# Designing a nanobody against Pcc1

A tyrosine stands out on the helical face of Pcc1, a transcription factor from Cuniculiplasma, offering a partner both an aromatic ring and a hydrogen-bonding hydroxyl. Further along that face lie hydrophobic side chains and a pair of glutamates, and beside it runs a beta strand.

Target sequence: MHIDLSLSGSKETIDTFLKCASPENDGFVIMERVESEKLTIKINNVKLSSIYSLTDEFLKIFEIVEKIFEDYS

Starting nanobody: EVQLVESGGGLVQAGGSLRLSCAASGSISIDSIMRWYRQAPGKQRELVASISRDVMELYVDSVKGRFTISRDNAENTLYLQMNSLKPEDTAVYYCWDGDPGNPEVNYWGQGTQVTVSS

Computed backbone of the complex, before any changes:
């Protein structure tokens, strides 16, 4: 199963997310910067249950990064 | 308790567009995960798209670039914009709402028929 995830946020949030999530790239997950405020994550050849756990993990990382930038504003 | 009602289905020629709506009765959390599923005759129900907190959108490969999921939190409404429709997209489309903090609590709509003729 192949899916595309799209994450939207500030340029700084997306930049920081990429740094935090880079160890998640293992040949099945490809991250492509479409725009300064949008990231596409392609997940290939995975089971549906793995997709749910991966998306939950990415969302948690994204939430942590968002909070870092809220604290400095 | 949340009740979900889908609308916007119908008959359309291949290459056409439809916009599905899913109205929620009751308050849905901003942290909710909402999804569209579909079921073609003789097949199992399958995931189409998912949206989390309006910041994460997920699409299966068969619909990427053609379908767009969105939601309007002020109107408690989930949308699926379907462009470049194909006969393979013919199915009953279901809205789904789930609580990430309590995965046993989720709600299904009754479905809306989409038929794409060649």
């Amino acid at each position: 199963m192949h899916i595309d995830l799209s994450l939207s946020g500030s340029k700084e949030t997306i930049d920081t997310f990429l740094k935090c999530a880079s160890p998640e790239n293992d040949g099945f997950v490809i991250m492509e910067r479409v725009e300064s405020e949008k990231l596409t994550i392609k997940i290939n050849n995975v089971k549906l249950s793995s997709i749910y756990s991966l998306t939950d993990e990415f969302l948690k990382i994204f939430e942590i990064v968002e909070k870092i930038f809220e604290d400095y504003s | 308790e949340v009740q979900l009602v889908e609308s916007g289905g119908g008959l359309v020629q291949a290459g056409g567009s439809l916009r599905l709506s899913c109205a929620a009765s009751g308050s849905i959390s901003i942290d909710s995960i909402m999804r569209w599923y579909r079921q073609a005759p003789g097949k199992q129900r399958e995931l189409v798209a998912s949206i989390s907190r309006d910041v994460m959108e997920l699409y299966v490969d068969s619909v990427k670039g053609r379908f767009t999921i969105s939601r309007d939190n002020a109107e408690n409404t989930l949308y699926l914009q379907m462009n470049s429709l194909k006969p393979e997209d013919t199915a009953v489309y279901y809205c789904w709402d789930g609580d990430p903090g309590n995965p046993e609590v989720n709600y299904w709509g009754q479905g809306t028929q989409v038929t794409v003729s060649s």

The nanobody's Arg35 and Tyr37 meet that tyrosine, target Tyr52, while its CDR2 region pairs backbone to backbone with the strand. Residues are numbered sequentially along each chain, without an antibody scheme. All structures and binding changes here come from computation rather than experiment. Each trial mutates the working design, meaning the best sequence so far.

Trial 1. Ile33Trp renders the binder less potent in predicted binding. Ile33, in CDR1, has no stable contact with the target, and the tryptophan variant cannot be placed reliably, so contacts do not explain the loss. The mutation is dropped.

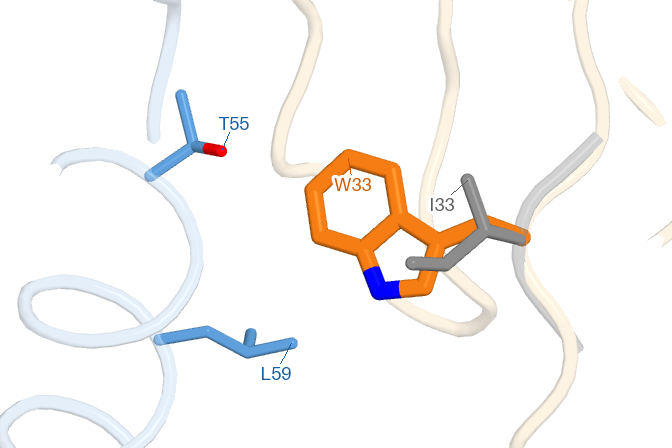
Ile33Trp overlaid on the earlier pose, with the old side chain in gray, the new one in orange, and target Thr55 and Leu59 in blue. These views use one predicted model apiece and draw its polar contacts as dashes; the text counts only contacts that most of the models share.

Trial 2. Next come Arg53Lys and Glu57Met, both in CDR2: predicted binding worsens. Arg53 forms salt bridges with target Glu63 and Glu66, while Glu57 shares a backbone hydrogen bond with target Ser6. The variant has no dependable bound structure, and this trial cannot separate the two mutations. Neither is kept.

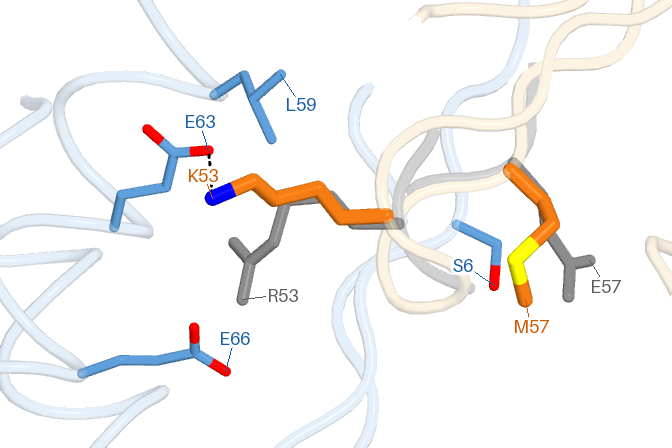
Arg53Lys and Glu57Met with target Ser6, Leu59, Glu63 and Glu66.

Trial 3. With Val55Tyr included, the binder is expected to underperform the working design. Val55, in CDR2, rests against target Phe62 and bonds to the backbone of target Ser8. A large ring may be hard to fit between strand and helix, though the variant's placement is too uncertain to tell. Valine stays.

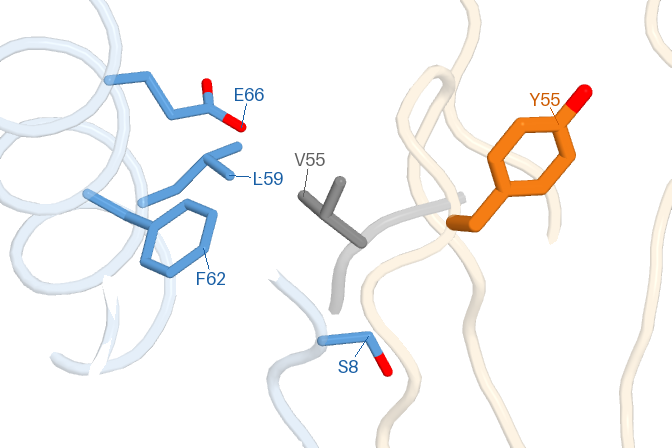
Val55Tyr overlaid on the earlier pose, with target Ser8, Leu59, Phe62 and Glu66.

Trial 4. Consider Glu57Met alone, which worsens predicted binding. No convincing complex emerges, and the cause is unclear, since methionine could make the same backbone bond to target Ser6. The mutation is discarded. It could account for the loss in trial 2, leaving the effect of Arg53Lys unknown.

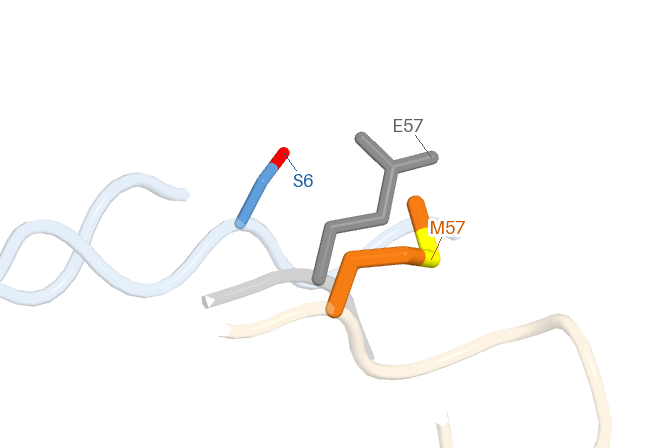
Glu57Met beside target Ser6.

Trial 5. Our model estimates that Ser52Thr diminishes binding. The binder's Ser52, in CDR2, only grazes target Leu59. Threonine adds just a methyl group, yet the variant finds no clear binding position, and the contacts offer no reason. The starting sequence remains the working design.

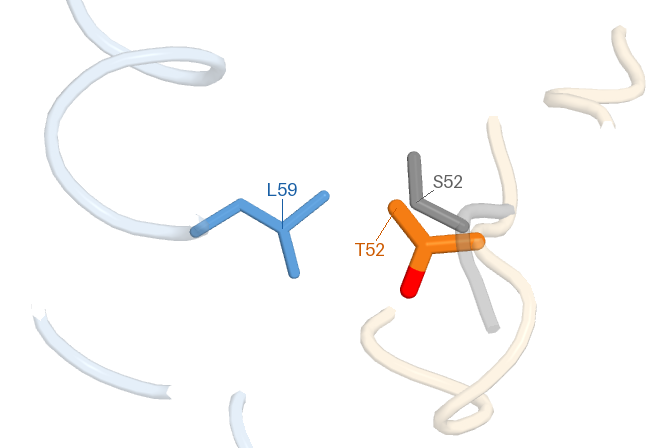
Ser52Thr overlaid on the earlier pose, with target Leu59.

Trial 6. The predicted affinity of the Arg35Trp variant, set against the working design, comes out far ahead. Arg35, in CDR1, leans on target Tyr52, whereas tryptophan covers both Tyr52 and Ile51. The binder's framework Leu47 also gains contact with target Leu48 and Ile51. A broad, uncharged ring probably suits this hydrophobic patch better than a flexible, charged chain. Arg35Trp is carried forward.

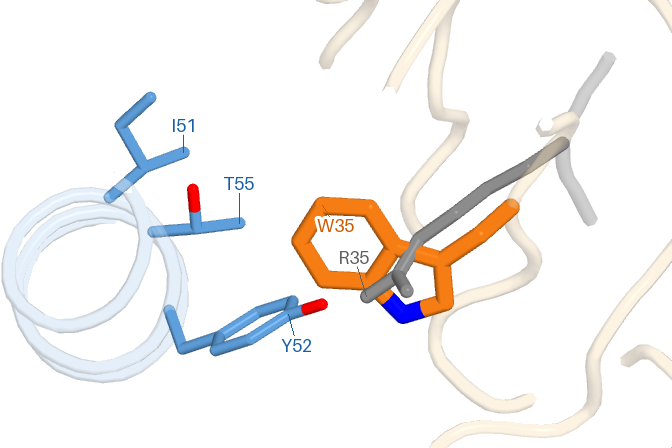
Arg35Trp with target Ile51, Tyr52 and Thr55.

Trial 7. Ile33Trp, now tried alongside Trp35, renders the binder more potent in the prediction. In this background Ile33 touches target Thr55 and Leu59. Tryptophan instead spans target Leu5 on the strand and Thr55 on the helix, and hydrogen bonds to the Thr55 backbone. The contrast with trial 1 suggests that Trp35 seats the binder so that a second large ring becomes useful. Ile33Trp is kept.

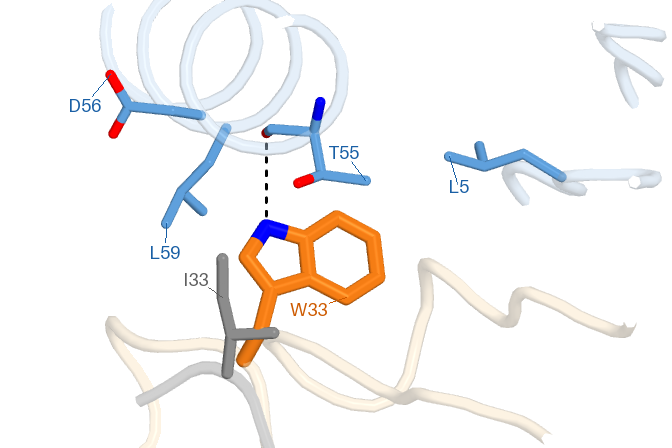
Ile33Trp with target Leu5, Thr55, Asp56 and Leu59.

Trial 8. Here the mutations are Ser52Tyr and Pro100Arg: predicted binding improves. Where serine scarcely reaches target Leu59, the binder's new Tyr52 lies against both Leu59 and Phe62, which binder Met56 gives up. In CDR3, Pro100 touches target Tyr52, but Arg100 finds no lasting partner. The added aromatic packing is a plausible cause, although neither mutation is tested alone. Both join the working design.

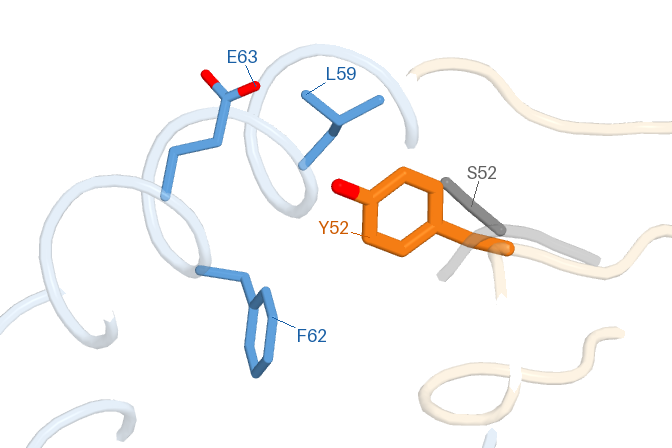
Ser52Tyr with target Leu59, Phe62 and Glu63.

Trial 9. As long as it carries Trp35Phe, the binder is predicted to fall far short of the working design. Trp35 by now contacts target Ile51, Tyr52 and Thr55. The phenylalanine variant yields no trustworthy complex, suggesting that a single ring is too small to do the same job. Tryptophan stays.

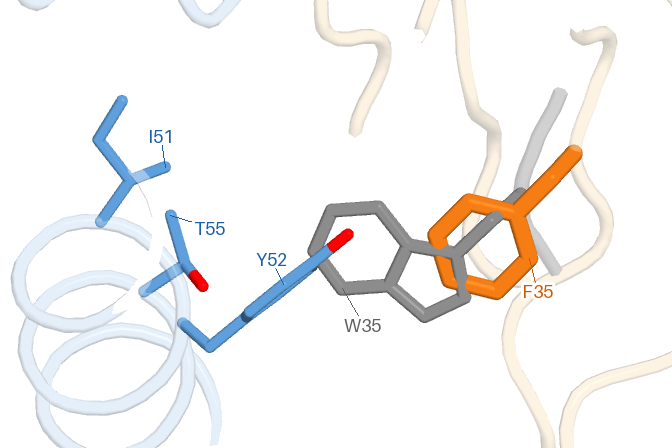
Trp35Phe with target Ile51, Tyr52 and Thr55.

Trial 10. Consider Trp35Tyr with Leu58Ile, a pairing that sharply worsens predicted binding. It alters both Trp35's contact with the helix and CDR2 Leu58's contact with target Ile3 and Leu5, and the variant cannot be positioned with confidence. Trial 9 makes the lost tryptophan a suspect, but isoleucine may contribute. Both are dropped.

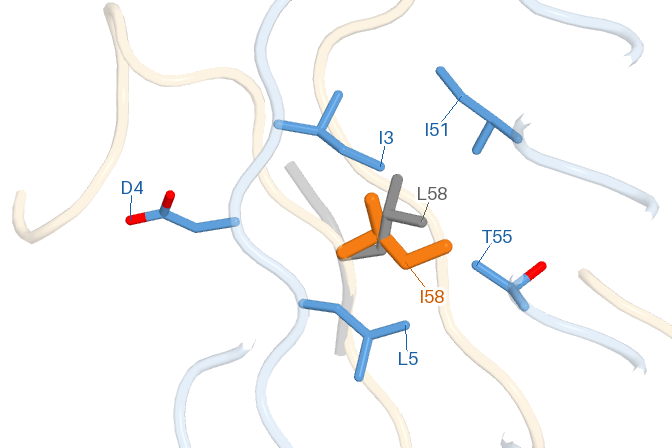
Leu58Ile with target Ile3, Asp4, Leu5, Ile51 and Thr55.

Trial 11. Our model estimates that Leu58Phe weakens binding. Phenylalanine retains target Ile3 and Leu5 and also reaches Ile51 and Thr55. However, binder Trp35 loses target Ile51, binder Val60 loses target Ile3, and binder Tyr59 loses its backbone bond to target Asp4. The larger ring seems to gain contacts at its neighbors' expense, so leucine remains.

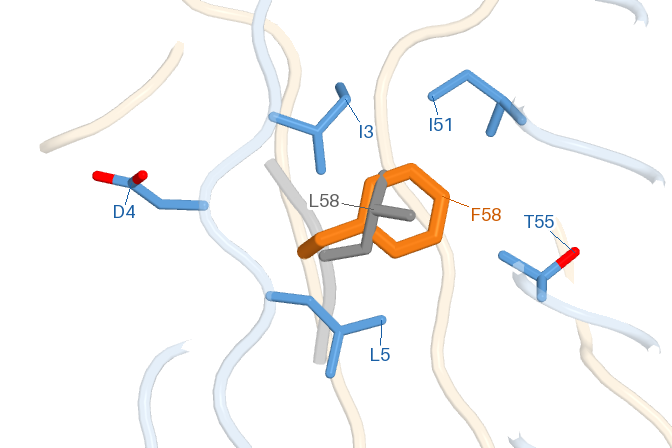
Leu58Phe with target Ile3, Asp4, Leu5, Ile51 and Thr55.

Trial 12. The computed affinity of the variant with Tyr52Arg and Glu104Asp comes out far behind the working design. Arg52 keeps target Leu59 and forms a salt bridge with Glu63, but lets go of Phe62. Binder Arg53 loses its bridge to target Glu66, and target Thr55 loses its hydrogen bond from Trp33 and its contact with Trp35. Position 104, in CDR3, has no steady contact before or after. Neither mutation is kept.

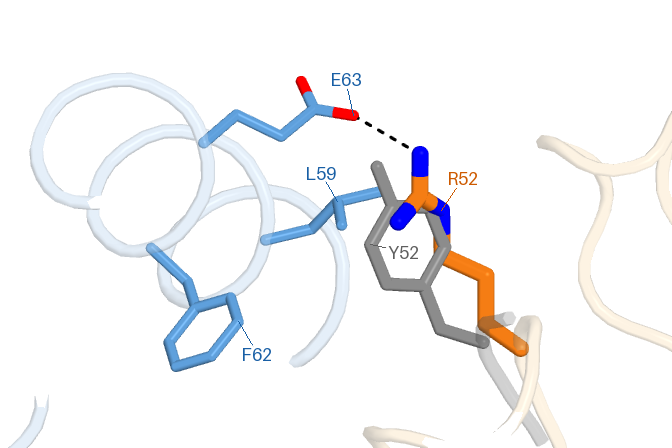
Tyr52Arg with target Leu59, Phe62 and Glu63.

Trial 13. Glu104Asp alone leaves the binder's predicted potency about the same. Neither acidic side chain engages the target consistently. This points to Tyr52Arg as the main problem in trial 12, where a new salt bridge apparently cannot repay the lost interactions. The working design is unchanged.

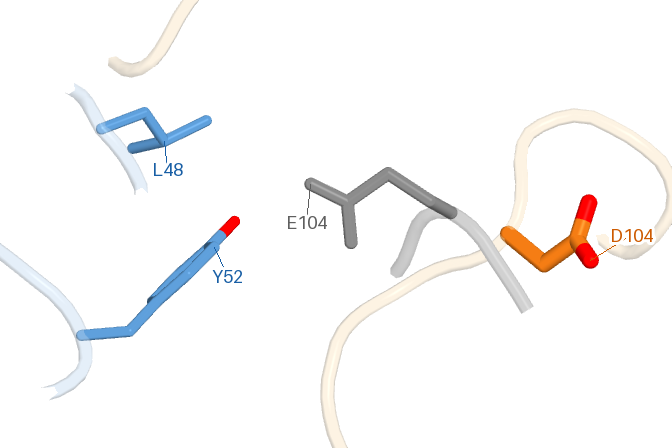
Glu104Asp with target Leu48 and Tyr52.

Trial 14. This time the mutations are Ser32Glu and Val55Phe: predicted binding worsens. Ser32, in CDR1, brushes target Leu59, and glutamate makes no stable contact. Phe55 preserves valine's interactions and adds target Leu59, but binder Tyr52 loses target Phe62, and the Trp33 hydrogen bond and Trp35 contact to target Thr55 disappear. Crowding at position 55 would fit trial 3 too, though Ser32Glu may share the blame. Both are discarded.

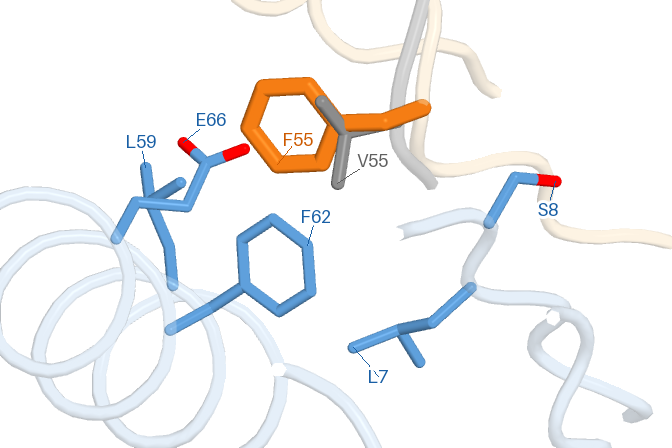
Val55Phe with target Leu7, Ser8, Leu59, Phe62 and Glu66.

Trial 15. With Glu57Tyr included, the binder is expected to track the working design closely. The bond to target Ser6 survives, as it uses only backbone atoms. Glutamate's charge thus appears dispensable here, though the loss with methionine in the starting design remains unexplained. Glu57 is retained.

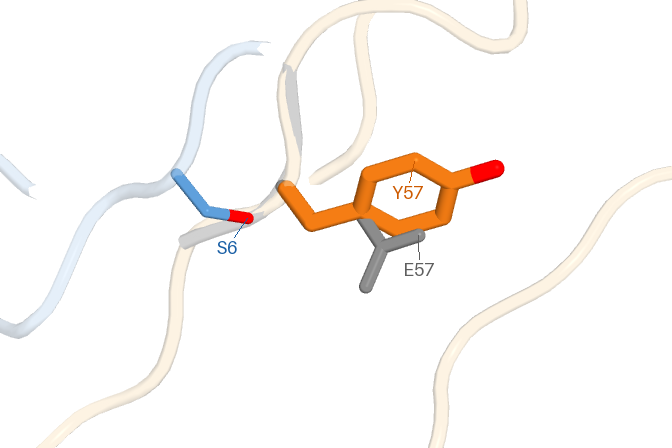
Glu57Tyr beside target Ser6.

Trial 16. Consider Tyr52Leu, which lowers predicted affinity. Leucine holds on to target Leu59 but misses Phe62, which binder Met56 picks up instead. Hydrophobicity alone seems insufficient, and tyrosine's advantage probably lies in a ring that covers both residues. Tyrosine stays.

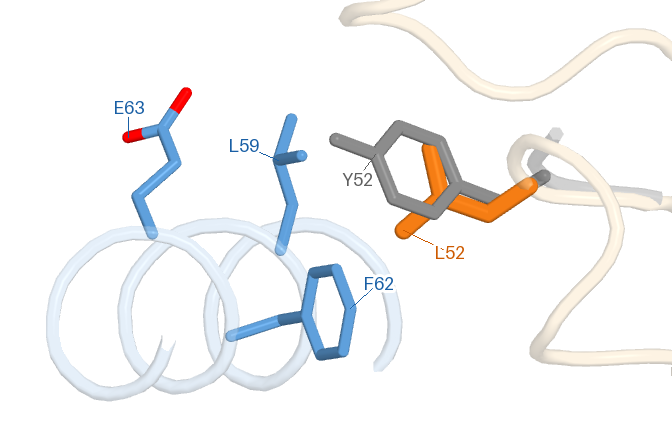
Tyr52Leu with target Leu59, Phe62 and Glu63.

Trial 17. Our model estimates that Trp35Ala greatly diminishes binding. Alanine loses target Ile51 and Thr55 and hardly reaches Tyr52. Binder Tyr37 also loses its hydrogen bond to that tyrosine, and Trp33 loses target Leu5 and its bond to Thr55. Trp35 appears to support its neighbors' contacts as well as its own, and it is retained.

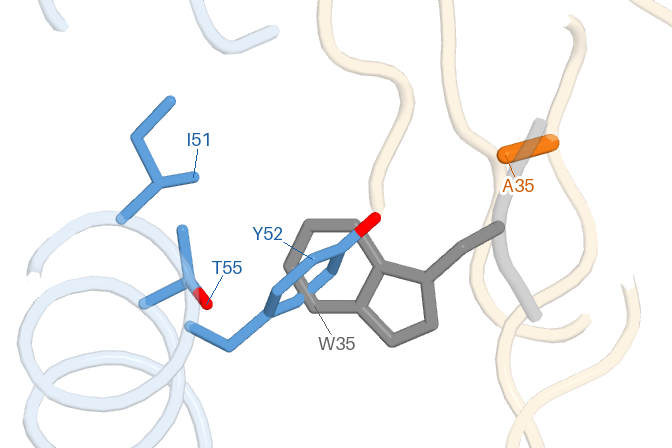
Trp35Ala with target Ile51, Tyr52 and Thr55.

Trial 18. The predicted affinity of the variant with Leu58Lys and Asn102Asp comes out far behind. Leu58 nestles against target Ile3 and Leu5, and Asn102, in CDR3, against target Tyr52. Both mutations bring charge to uncharged surfaces, where shedding water is likely costly. The variant has no reliable bound structure, and the two effects cannot be separated. Neither is kept.

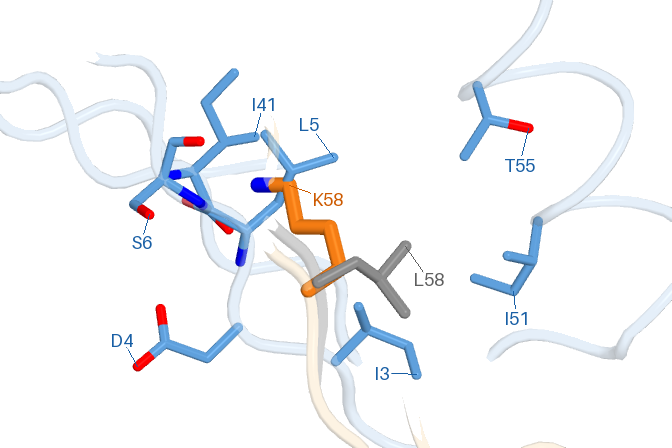
Leu58Lys overlaid on the earlier pose, with target residues including Ile3, Leu5, Ile51 and Thr55.

The best design overall is the one from trial 8. It carries Ile33Trp, Arg35Trp, Ser52Tyr and Pro100Arg, has a confidently modelled interface, and is predicted to bind far better than the start.

Final nanobody: EVQLVESGGGLVQAGGSLRLSCAASGSISIDSWMWWYRQAPGKQRELVASIYRDVMELYVDSVKGRFTISRDNAENTLYLQMNSLKPEDTAVYYCWDGDRGNPEVNYWGQGTQVTVSS

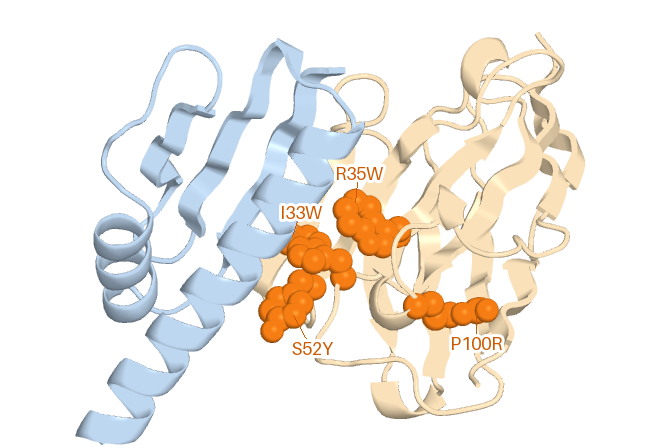
The final complex, with the target in pale blue, the binder in pale orange and the mutated side chains as orange spheres.

Against Pcc1, the predictions favor a binder that covers the helical face with aromatic rings while pairing with the strand. Binder position 35 calls for tryptophan over target Ile51, Tyr52 and Thr55. With that in place, a second tryptophan at 33 links helix and strand, and tyrosine at 52 covers target Leu59 and Phe62.

Along the strand, binder residues 55, 57, 59 and 61 make backbone bonds to target Ser8, Ser6, Asp4 and His2. Modest hydrophobic side chains are preferred here, valine at 55 and leucine at 58, while 57 accepts glutamate or tyrosine. Polar links from binder Tyr37, Arg53 and Lys64 to target Tyr52, Glu66 and Asp4 round out the modelled interface. The predictions argue against shrinking Trp35, placing bulky rings at 55 or 58, and putting charge at 52 or, probably, 58. Above all, they favor new contacts that leave the tryptophan packing and the strand pairing intact.